The binder covers a patch of adenosylcobinamide kinase made of neighbouring strands, the loop that joins them and a flanking helix. This surface offers nonpolar side chains, exposed backbone and a few charged groups. The binder is a helical miniprotein of 69 residues that meets it mainly through its second and third helices.

Target sequence: MLALITGGSGSGKSAWAEGLTTALCPGEKIYWATMAPGGAEADKRIARHRSLRAGKGFSTLERPGIPTPEEILAGSTVLLEDLSNLLANLLFSPEPPTDPVSAVLEGLNTLLPRCGHLIIVSNEIFSDGRSYDPHTTAFVTALAALNRELARRADLVAEVVCGLPLVLKGALPPCEIPS

Starting binder sequence: SIEALIAEILRTDDPERRARLLAELQRAGRPYAYELLILPGGSPEARRIVAMYRELLEMLAREGRLEPR

Structure prediction before any mutation:
């Protein structure tokens, strides 16, 4: 199953997505951490994520970019946290792709045959009428395009607000979703 | 109507009835929330409906009246 989970900061989308991933795969599963390495703050966040998930069967794959298919054991359940960081890592890298939206989509397409399930956590994009500098505009525009295309491809699309999922496309699995 | 559903949700003291009304509101609002995801900026109506939905959930959460699914 391909799933796209959106929400705002503090919406509970990460906890809900972990619960969905666990309901789909109670056993061993991959947490794909897209936070770029570097600095004490990033290292502390990485360590905290690993600690919080140690008892839930998640193994952490620390990859700011697209991993090779060989890094994903065939049939694995993968939780991507998160699409916004993945895009930012590519867009603001020393050698950014000409088309970062296509680069992300093609990268995910190489991984999908390896995945039993792929659950993608992303951020909501809202029009607030404000003008942004060109770099922020490029990021927001690209992330909106990624969200749009992934929503069209996904089996399940949900937005999390106040810890409550709103199913936009598909249906929740019949399994229990642990907190 | 979506406004009528919101008013009913705010009025009821029965958690089971509120959960059923929330499910109905979510079904009615789904096309508008999906529109905001698929179309850049969406429409004024979709933005208004999604904003009302979020405000309702925030209010219920503050009051301890939001039931998990």
């Amino acid at each position: 199953m391909l799933a796209l989970i959106t929400g705002g900061s503090g919406s509970g989308k990460s906890a809900w997505a972990e619960g969905l991933t666990t309901a789909l795969c109670p056993g061993e599963k991959i947490y794909w951490a897209t936070m770029a390495p570097g600095g004490a703050e990033a290292d502390k966040r990485i360590a905290r994520h690993r600690s919080l998930r140690a008892g839930k069967g998640f193994s952490t794959l620390e990859r700011p970019g697209i991993p090779t298919p060989e890094e994903i054991l065939a049939g694995s359940t993968v939780l991507l946290e998160d699409l916004s960081n993945l895009l930012a890592n590519l867009l603001f890298s020393p050698e950014p792709p000409t088309d970062p939206v296509s680069a992300v989509l093609e990268g995910l397409n190489t991984l999908l045959p390896r995945c039993g399930h792929l659950i993608i956590v992303s951020n909501e994009i809202f029009s607030d009428g404000r003008s942004y500098d060109p770099h922020t505009t490029a990021f927001v525009t690209a992330l909106a395009a990624l969200n749009r295309e992934l929503a069209r491809r996904a089996d399940l699309v949900a937005e999390v607000v106040c810890g409550l999922p709103l199913v936009l496309k598909g249906a929740l699995p019949p399994c229990e979703i642990p907190s | 109507s979506i406004e009528a559903l919101i008013a009913e949700i705010l009025r009821t003291d029965d958690p089971e009835r509120r959960a059923r009304l929330l499910a109905e509101l979510q079904r009615a609002g789904r096309p508008y929330a999906y529109e905001l995801l698929i179309l850049p900026g969406g429409s004024p109506e979709a933005r208004r409906i999604v904003a009302m939905y979020r405000e309702l959930l925030e209010m219920l959460a503050r009051e301890g009246r939001l039931e998990p699914r």

All structures and effects on binding described here are computed predictions, not laboratory measurements. Each step makes one or more substitutions in the parent, meaning the best binder so far, and is ranked against that parent.

## Step 1: Position 61

The binder's Ala61, on helix 3, rests against Cys162 in a target loop. What follows from changing alanine 61 to glycine?

Result: The variant ranks far lower, and the parent stays. The binder can no longer be placed on the target with confidence. Glycine removes the methyl group that meets the cysteine and tends to loosen helices, and either effect could be responsible.

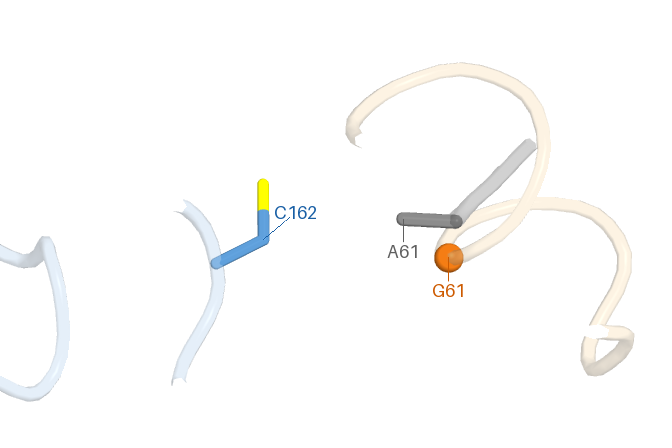
Alanine 61 to glycine beside target Cys162, with the old side chain in gray, the new residue in orange and the target in blue. In every panel, a dashed line is a polar contact in that particular model; only those that persist from model to model count as bonds in the text.

## Step 2: Position 57

One turn earlier on helix 3, Leu57 lies against the target's Val161, Cys162 and Leu164. Does a swap of isomers, leucine 57 to isoleucine, matter?

Result: This design ranks higher and becomes the parent. Ile57 touches the same three residues, so the contacts alone do not explain the gain. Isoleucine branches closer to the backbone, which may suit the shape of this nonpolar patch.

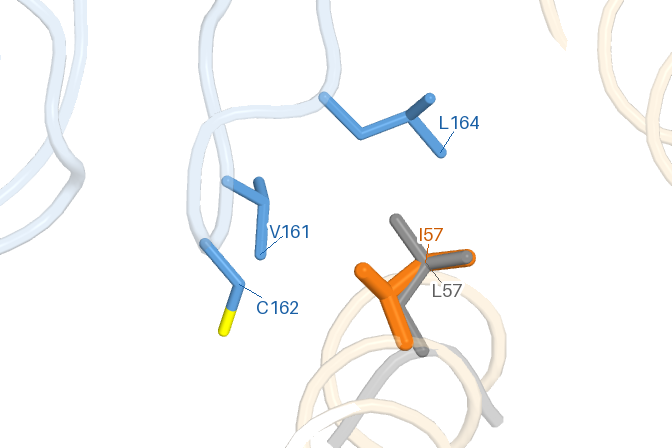
Leucine 57 to isoleucine, with target Val161, Cys162 and Leu164.

## Step 3: Position 39

Leu39 sits in a binder loop and makes no lasting contact with the target. How does leucine 39 to alanine fare?

Result: The two rank about level, and the parent is kept. Ala39 makes no lasting contact either, which suggests that the interface has little use for a large side chain here.

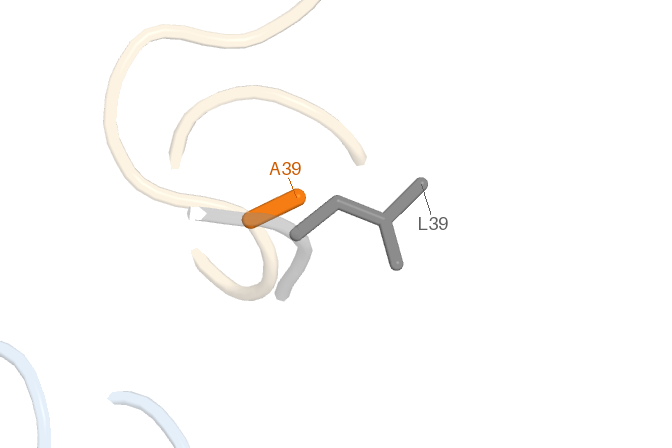
Leucine 39 to alanine, with no target residue near enough to draw.

## Step 4: Position 61 again

The binder's Ala61 meets target Cys162 with just a methyl group. What about alanine 61 to lysine, a long side chain with a charged tip?

Result: Lysine ranks far lower and is dropped. It still touches Cys162, and the binder's Arg30 gains a contact with target Lys169, so lost contacts are not the explanation. Taken with glycine, this suggests a close fit that favors a small nonpolar side chain.

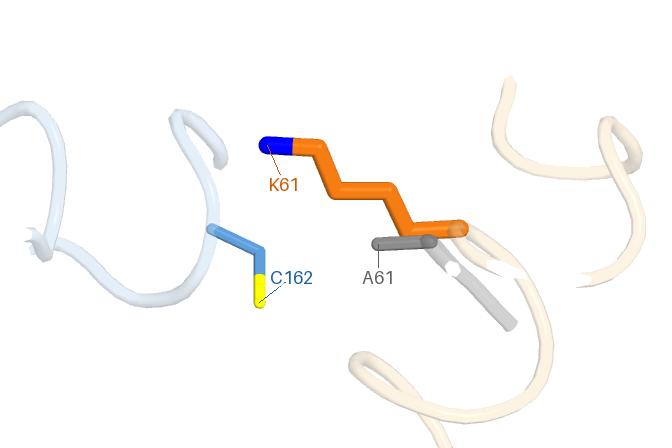
Alanine 61 to lysine, next to target Cys162.

## Step 5: Positions 40 and 57

Pro40, in a binder loop, leans on target Arg148, while the binder's Ile57 covers target Val161, Cys162 and Leu164. What happens with proline 40 to alanine and isoleucine 57 to leucine together?

Result: The pair ranks far lower, yields no dependable bound arrangement and is not kept. Step 2 already places leucine below isoleucine. Losing proline may add to the cost by making the loop more flexible, but that substitution is not tried alone in this parent.

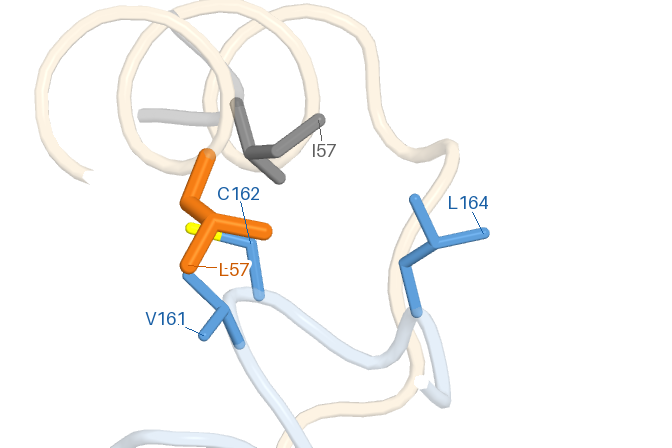
Isoleucine 57 to leucine, with the variant overlaid on the parent's pose beside target Val161, Cys162 and Leu164.

## Step 6: Position 26

Gln26, on the binder's helix 2, hydrogen bonds to the backbone of target Pro165 and lies against target Leu166. How does glutamine 26 to arginine, another hydrogen bond donor, compare?

Result: It ranks far lower, so glutamine stays. The binder's position on the target becomes uncertain. A bond to backbone needs the proper distance and angle, and the longer, charged arginine probably cannot reproduce the amide's fit.

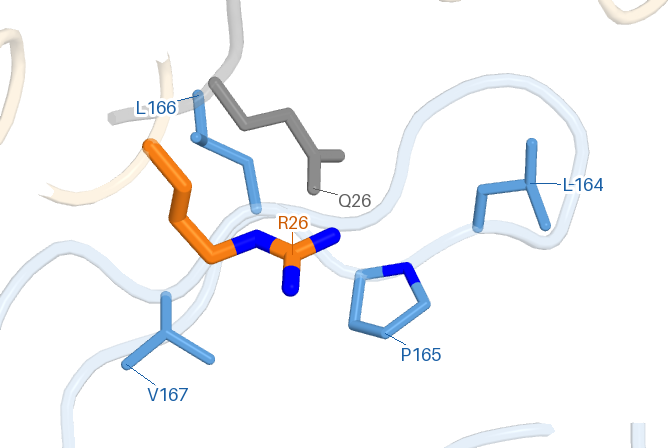
Glutamine 26 to arginine, with target Leu164, Pro165, Leu166 and Val167.

## Step 7: Position 38

Ile38, at the end of the binder's helix 2, only grazes Arg148, Ala151 and Arg152 on the target helix. What does isoleucine 38 to glutamate do beside those arginines?

Result: The design ranks far lower and is set aside, with no reliable placement of the binder. Such light contacts do not explain so large a drop. Perhaps isoleucine helps hold the binder's own shape, or the cost of stripping water from glutamate outweighs any charge attraction.

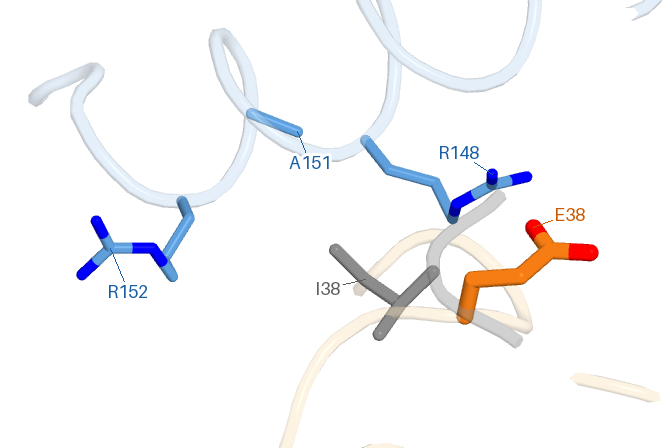
Isoleucine 38 to glutamate, facing target Arg148, Ala151 and Arg152.

## Step 8: Positions 26 and 30

The binder's Gln26 bonds to the backbone of target Pro165 and touches Leu166. One turn along helix 2, Arg30 lies over target Val167 and Leu168 and bonds to the backbone of both. How do two nonpolar replacements fare, glutamine 26 to methionine and arginine 30 to phenylalanine?

Result: Together they rank far lower, and neither is kept. No trustworthy complex emerges. Neither new side chain can donate a hydrogen bond to the target strand, a plausible cause, though the blame cannot be divided between them.

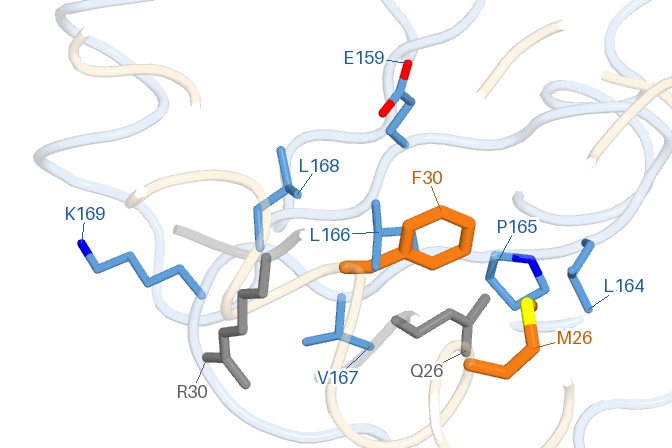
Glutamine 26 to methionine and arginine 30 to phenylalanine, overlaid on the parent's pose near target Glu159 and Leu164 through Lys169.

## Step 9: Positions 26 and 30 again

Suppose the same two binder residues, both bonded to the target's backbone, trade identities. What comes of glutamine 26 to arginine with arginine 30 to glutamine?

Result: The exchange ranks far lower and leaves the docking uncertain, so the parent stands. Polar groups apparently need a suitable reach as well. Arginine at position 26 causes a large drop by itself, however, so this says little about glutamine at position 30.

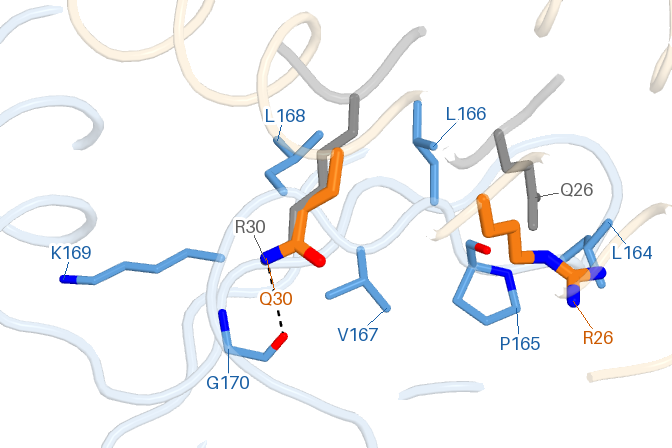
Glutamine 26 to arginine and arginine 30 to glutamine, along target Leu164 through Gly170.

## Step 10: Position 37

Leu37, on the binder's helix 2, sits against Asn147 and Ala151 of the target helix. What is the effect of leucine 37 to phenylalanine?

Result: Phenylalanine ranks lower, and leucine remains. The ring keeps both contacts and also reaches target Leu4, Thr6, Val157 and Leu168, while the binder's Arg30 picks up target Lys169. Touching more need not mean fitting better, and the ring may crowd this space.

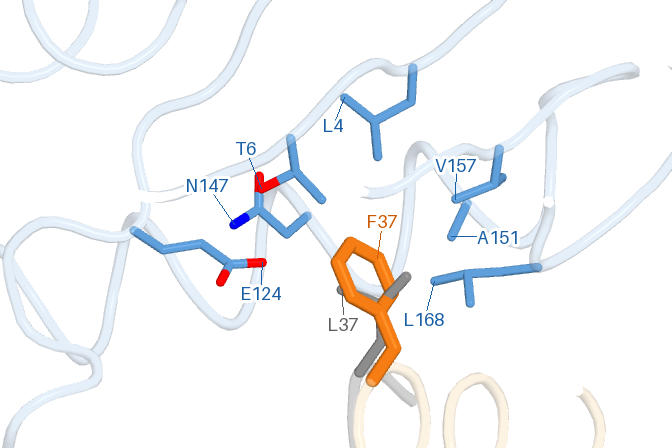
Leucine 37 to phenylalanine, among target residues including Leu4, Thr6, Asn147, Ala151, Val157 and Leu168.

## Step 11: Positions 59 and 67

Neither Met59 on the binder's helix 3 nor Glu67 in its tail holds a steady contact with the target. Where do methionine 59 to arginine and glutamate 67 to proline leave the design?

Result: It ranks higher, and both substitutions pass into the parent. Neither new residue engages the target, and the binder's Leu66 loses its contact with target Leu164, so the interface offers no clear explanation. Arginine may suit an exposed helix face, or proline may restrain the tail, but neither can be credited alone.

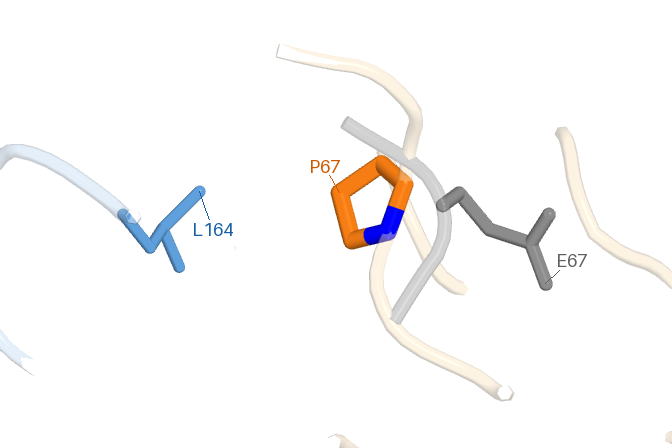
Glutamate 67 to proline, shown with target Leu164.

## Step 12: Position 29

Gly29 lies within the binder's helix 2 and has no regular partner on the target. How does glycine 29 to valine turn out?

Result: Valine ranks higher and is carried forward. It just brushes target Leu166. That small nonpolar contact may help, and replacing glycine may also steady the helix that presents Gln26 and Arg30.

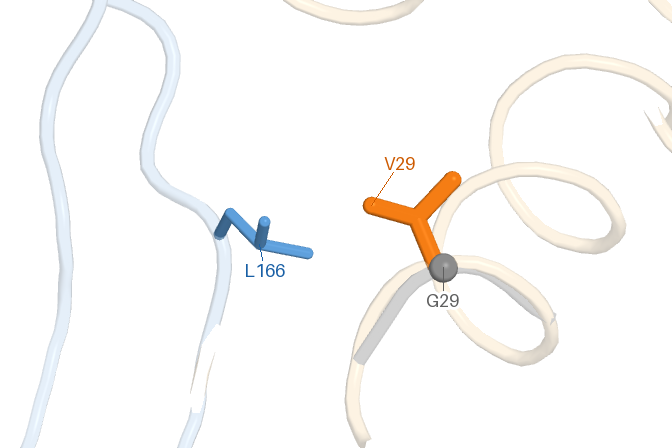
Glycine 29 to valine, near target Leu166.

## Step 13: Positions 29 and 57

In this parent, Val29 skims target Leu166, and Ile57 rests on target Val161 and Leu164. What if we change valine 29 to leucine and isoleucine 57 to leucine?

Result: The combination ranks lower and is dropped. Leu29 has no stable target contact, while Leu57 adds target Cys162, which the binder's Ala61 stops touching. The binder's Tyr53 and Arg54 gain contact with target Val161, and its Arg30 trades target Val167 for Lys169. The drop agrees with the earlier preference for isoleucine at position 57, though position 29 may contribute.

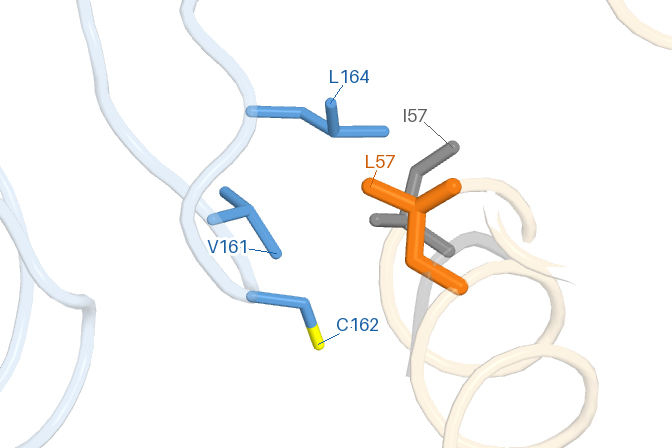
Isoleucine 57 to leucine, against target Val161, Cys162 and Leu164.

## Step 14: Positions 26 and 37

The binder's Gln26 bonds to the backbone of target Pro165 and touches Leu166, while the binder's Leu37 meets target Ala151. What do glutamine 26 to isoleucine and leucine 37 to asparagine do together?

Result: This variant ranks far lower, leaving the parent in place. Ile26 still touches target Leu166 but lacks the hydrogen bond, and Asn37 meets target Leu168 instead of Ala151. The binder's Arg30 loses its packing against target Val167 and its bond to the Gly170 backbone, gaining one to the Val167 backbone. Both the missing bond at position 26 and a polar group in a largely nonpolar spot at position 37 could be costly.

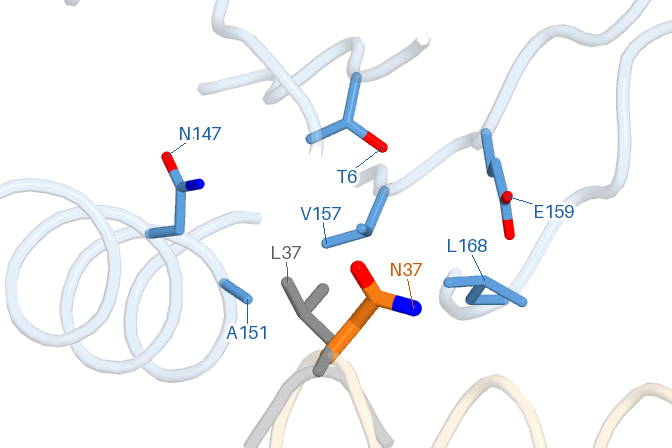
Leucine 37 to asparagine, with target Thr6, Asn147, Ala151, Val157, Glu159 and Leu168.

## Step 15: Position 37 again

The parent's Leu37 still lies against target Ala151. How does leucine 37 to tyrosine, a ring with a hydroxyl group, compare?

Result: Tyrosine ranks lower and is not adopted. It leaves Ala151 for target Glu124 and Leu168. The binder's Leu36 gains target Phe126, but its Arg30 and Tyr34 lose their packing against target Val167 and Leu168, respectively. Across the variants here, a medium-sized aliphatic side chain seems to fit best.

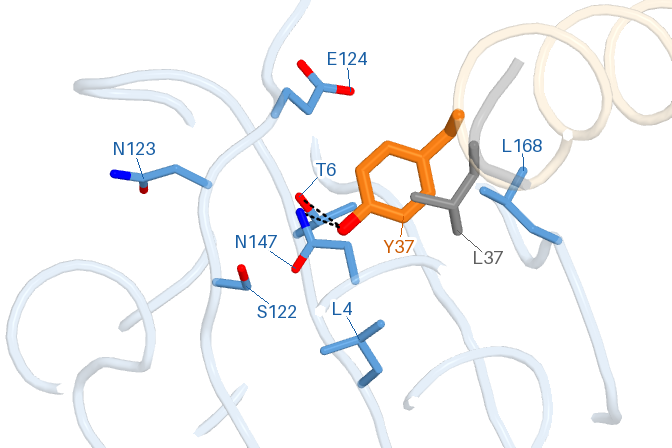
Leucine 37 to tyrosine, among target residues including Glu124, Asn147 and Leu168.

## Step 16: Position 54

Arg54, on the binder's helix 3, forms salt bridges with target Glu124 and Glu159. What follows from arginine 54 to proline?

Result: The design ranks lower, so arginine is retained. The salt bridges disappear, Pro54 touches target Val161, and the binder's Ile57 gains target Cys162. The lost charge pairing and proline's tendency to distort a helix probably outweigh these contacts.

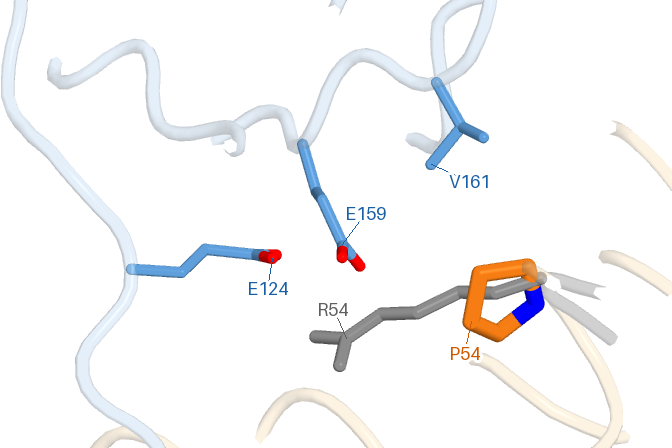
Arginine 54 to proline, with target Glu124, Glu159 and Val161.

## What this target wants

The best design overall is the parent from step 12, which carries leucine 57 to isoleucine, methionine 59 to arginine, glutamate 67 to proline and glycine 29 to valine. It ranks far higher than the start, and its interface is predicted with confidence.

Final binder sequence: SIEALIAEILRTDDPERRARLLAELQRAVRPYAYELLILPGGSPEARRIVAMYRELIERLAREGRLPPR

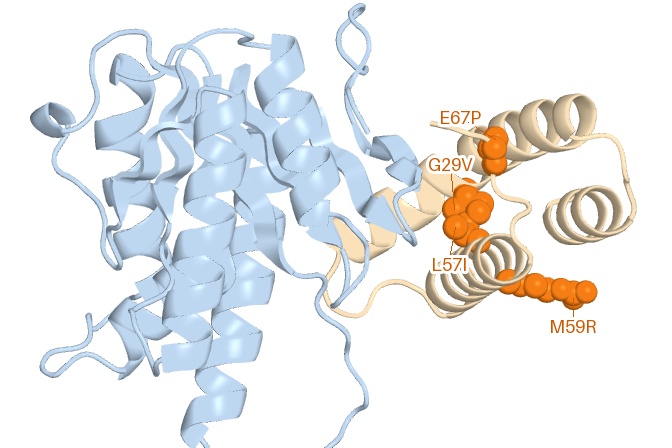
The whole final complex, with the target in pale blue, the binder in pale orange and the side chains that differ from the start as orange spheres.

On the binder's helix 2, the predictions favor hydrogen bond donors that reach the target's backbone: Gln26 for target Pro165, and Arg30 for target Leu168 and Gly170, although Arg30 is never changed alone. Packing surrounds these bonds, with the binder's Ala33 and Tyr34 on target Leu168 and its Leu37 on target Ala151. Valine is preferred to glycine at position 29, and Pro40 in the following loop rests on target Arg148.

On helix 3, the predictions favor arginine at position 54 to pair with target Glu124 and Glu159, isoleucine at 57 against target Val161 and Leu164, and a small alanine at 61 against target Cys162. The binder's Tyr53 and Glu58 complete this face, touching target Leu166 and Cys162, respectively. Away from the contacts, the binder's Arg59 and Pro67 are favored as a pair.

The predictions argue against replacing the binder's Gln26, and against aromatic rings at position 37, glutamate at 38, proline at 54, and glycine or lysine at 61. On this surface, they favor side chains of matching shape and reach over those that simply touch more of the target.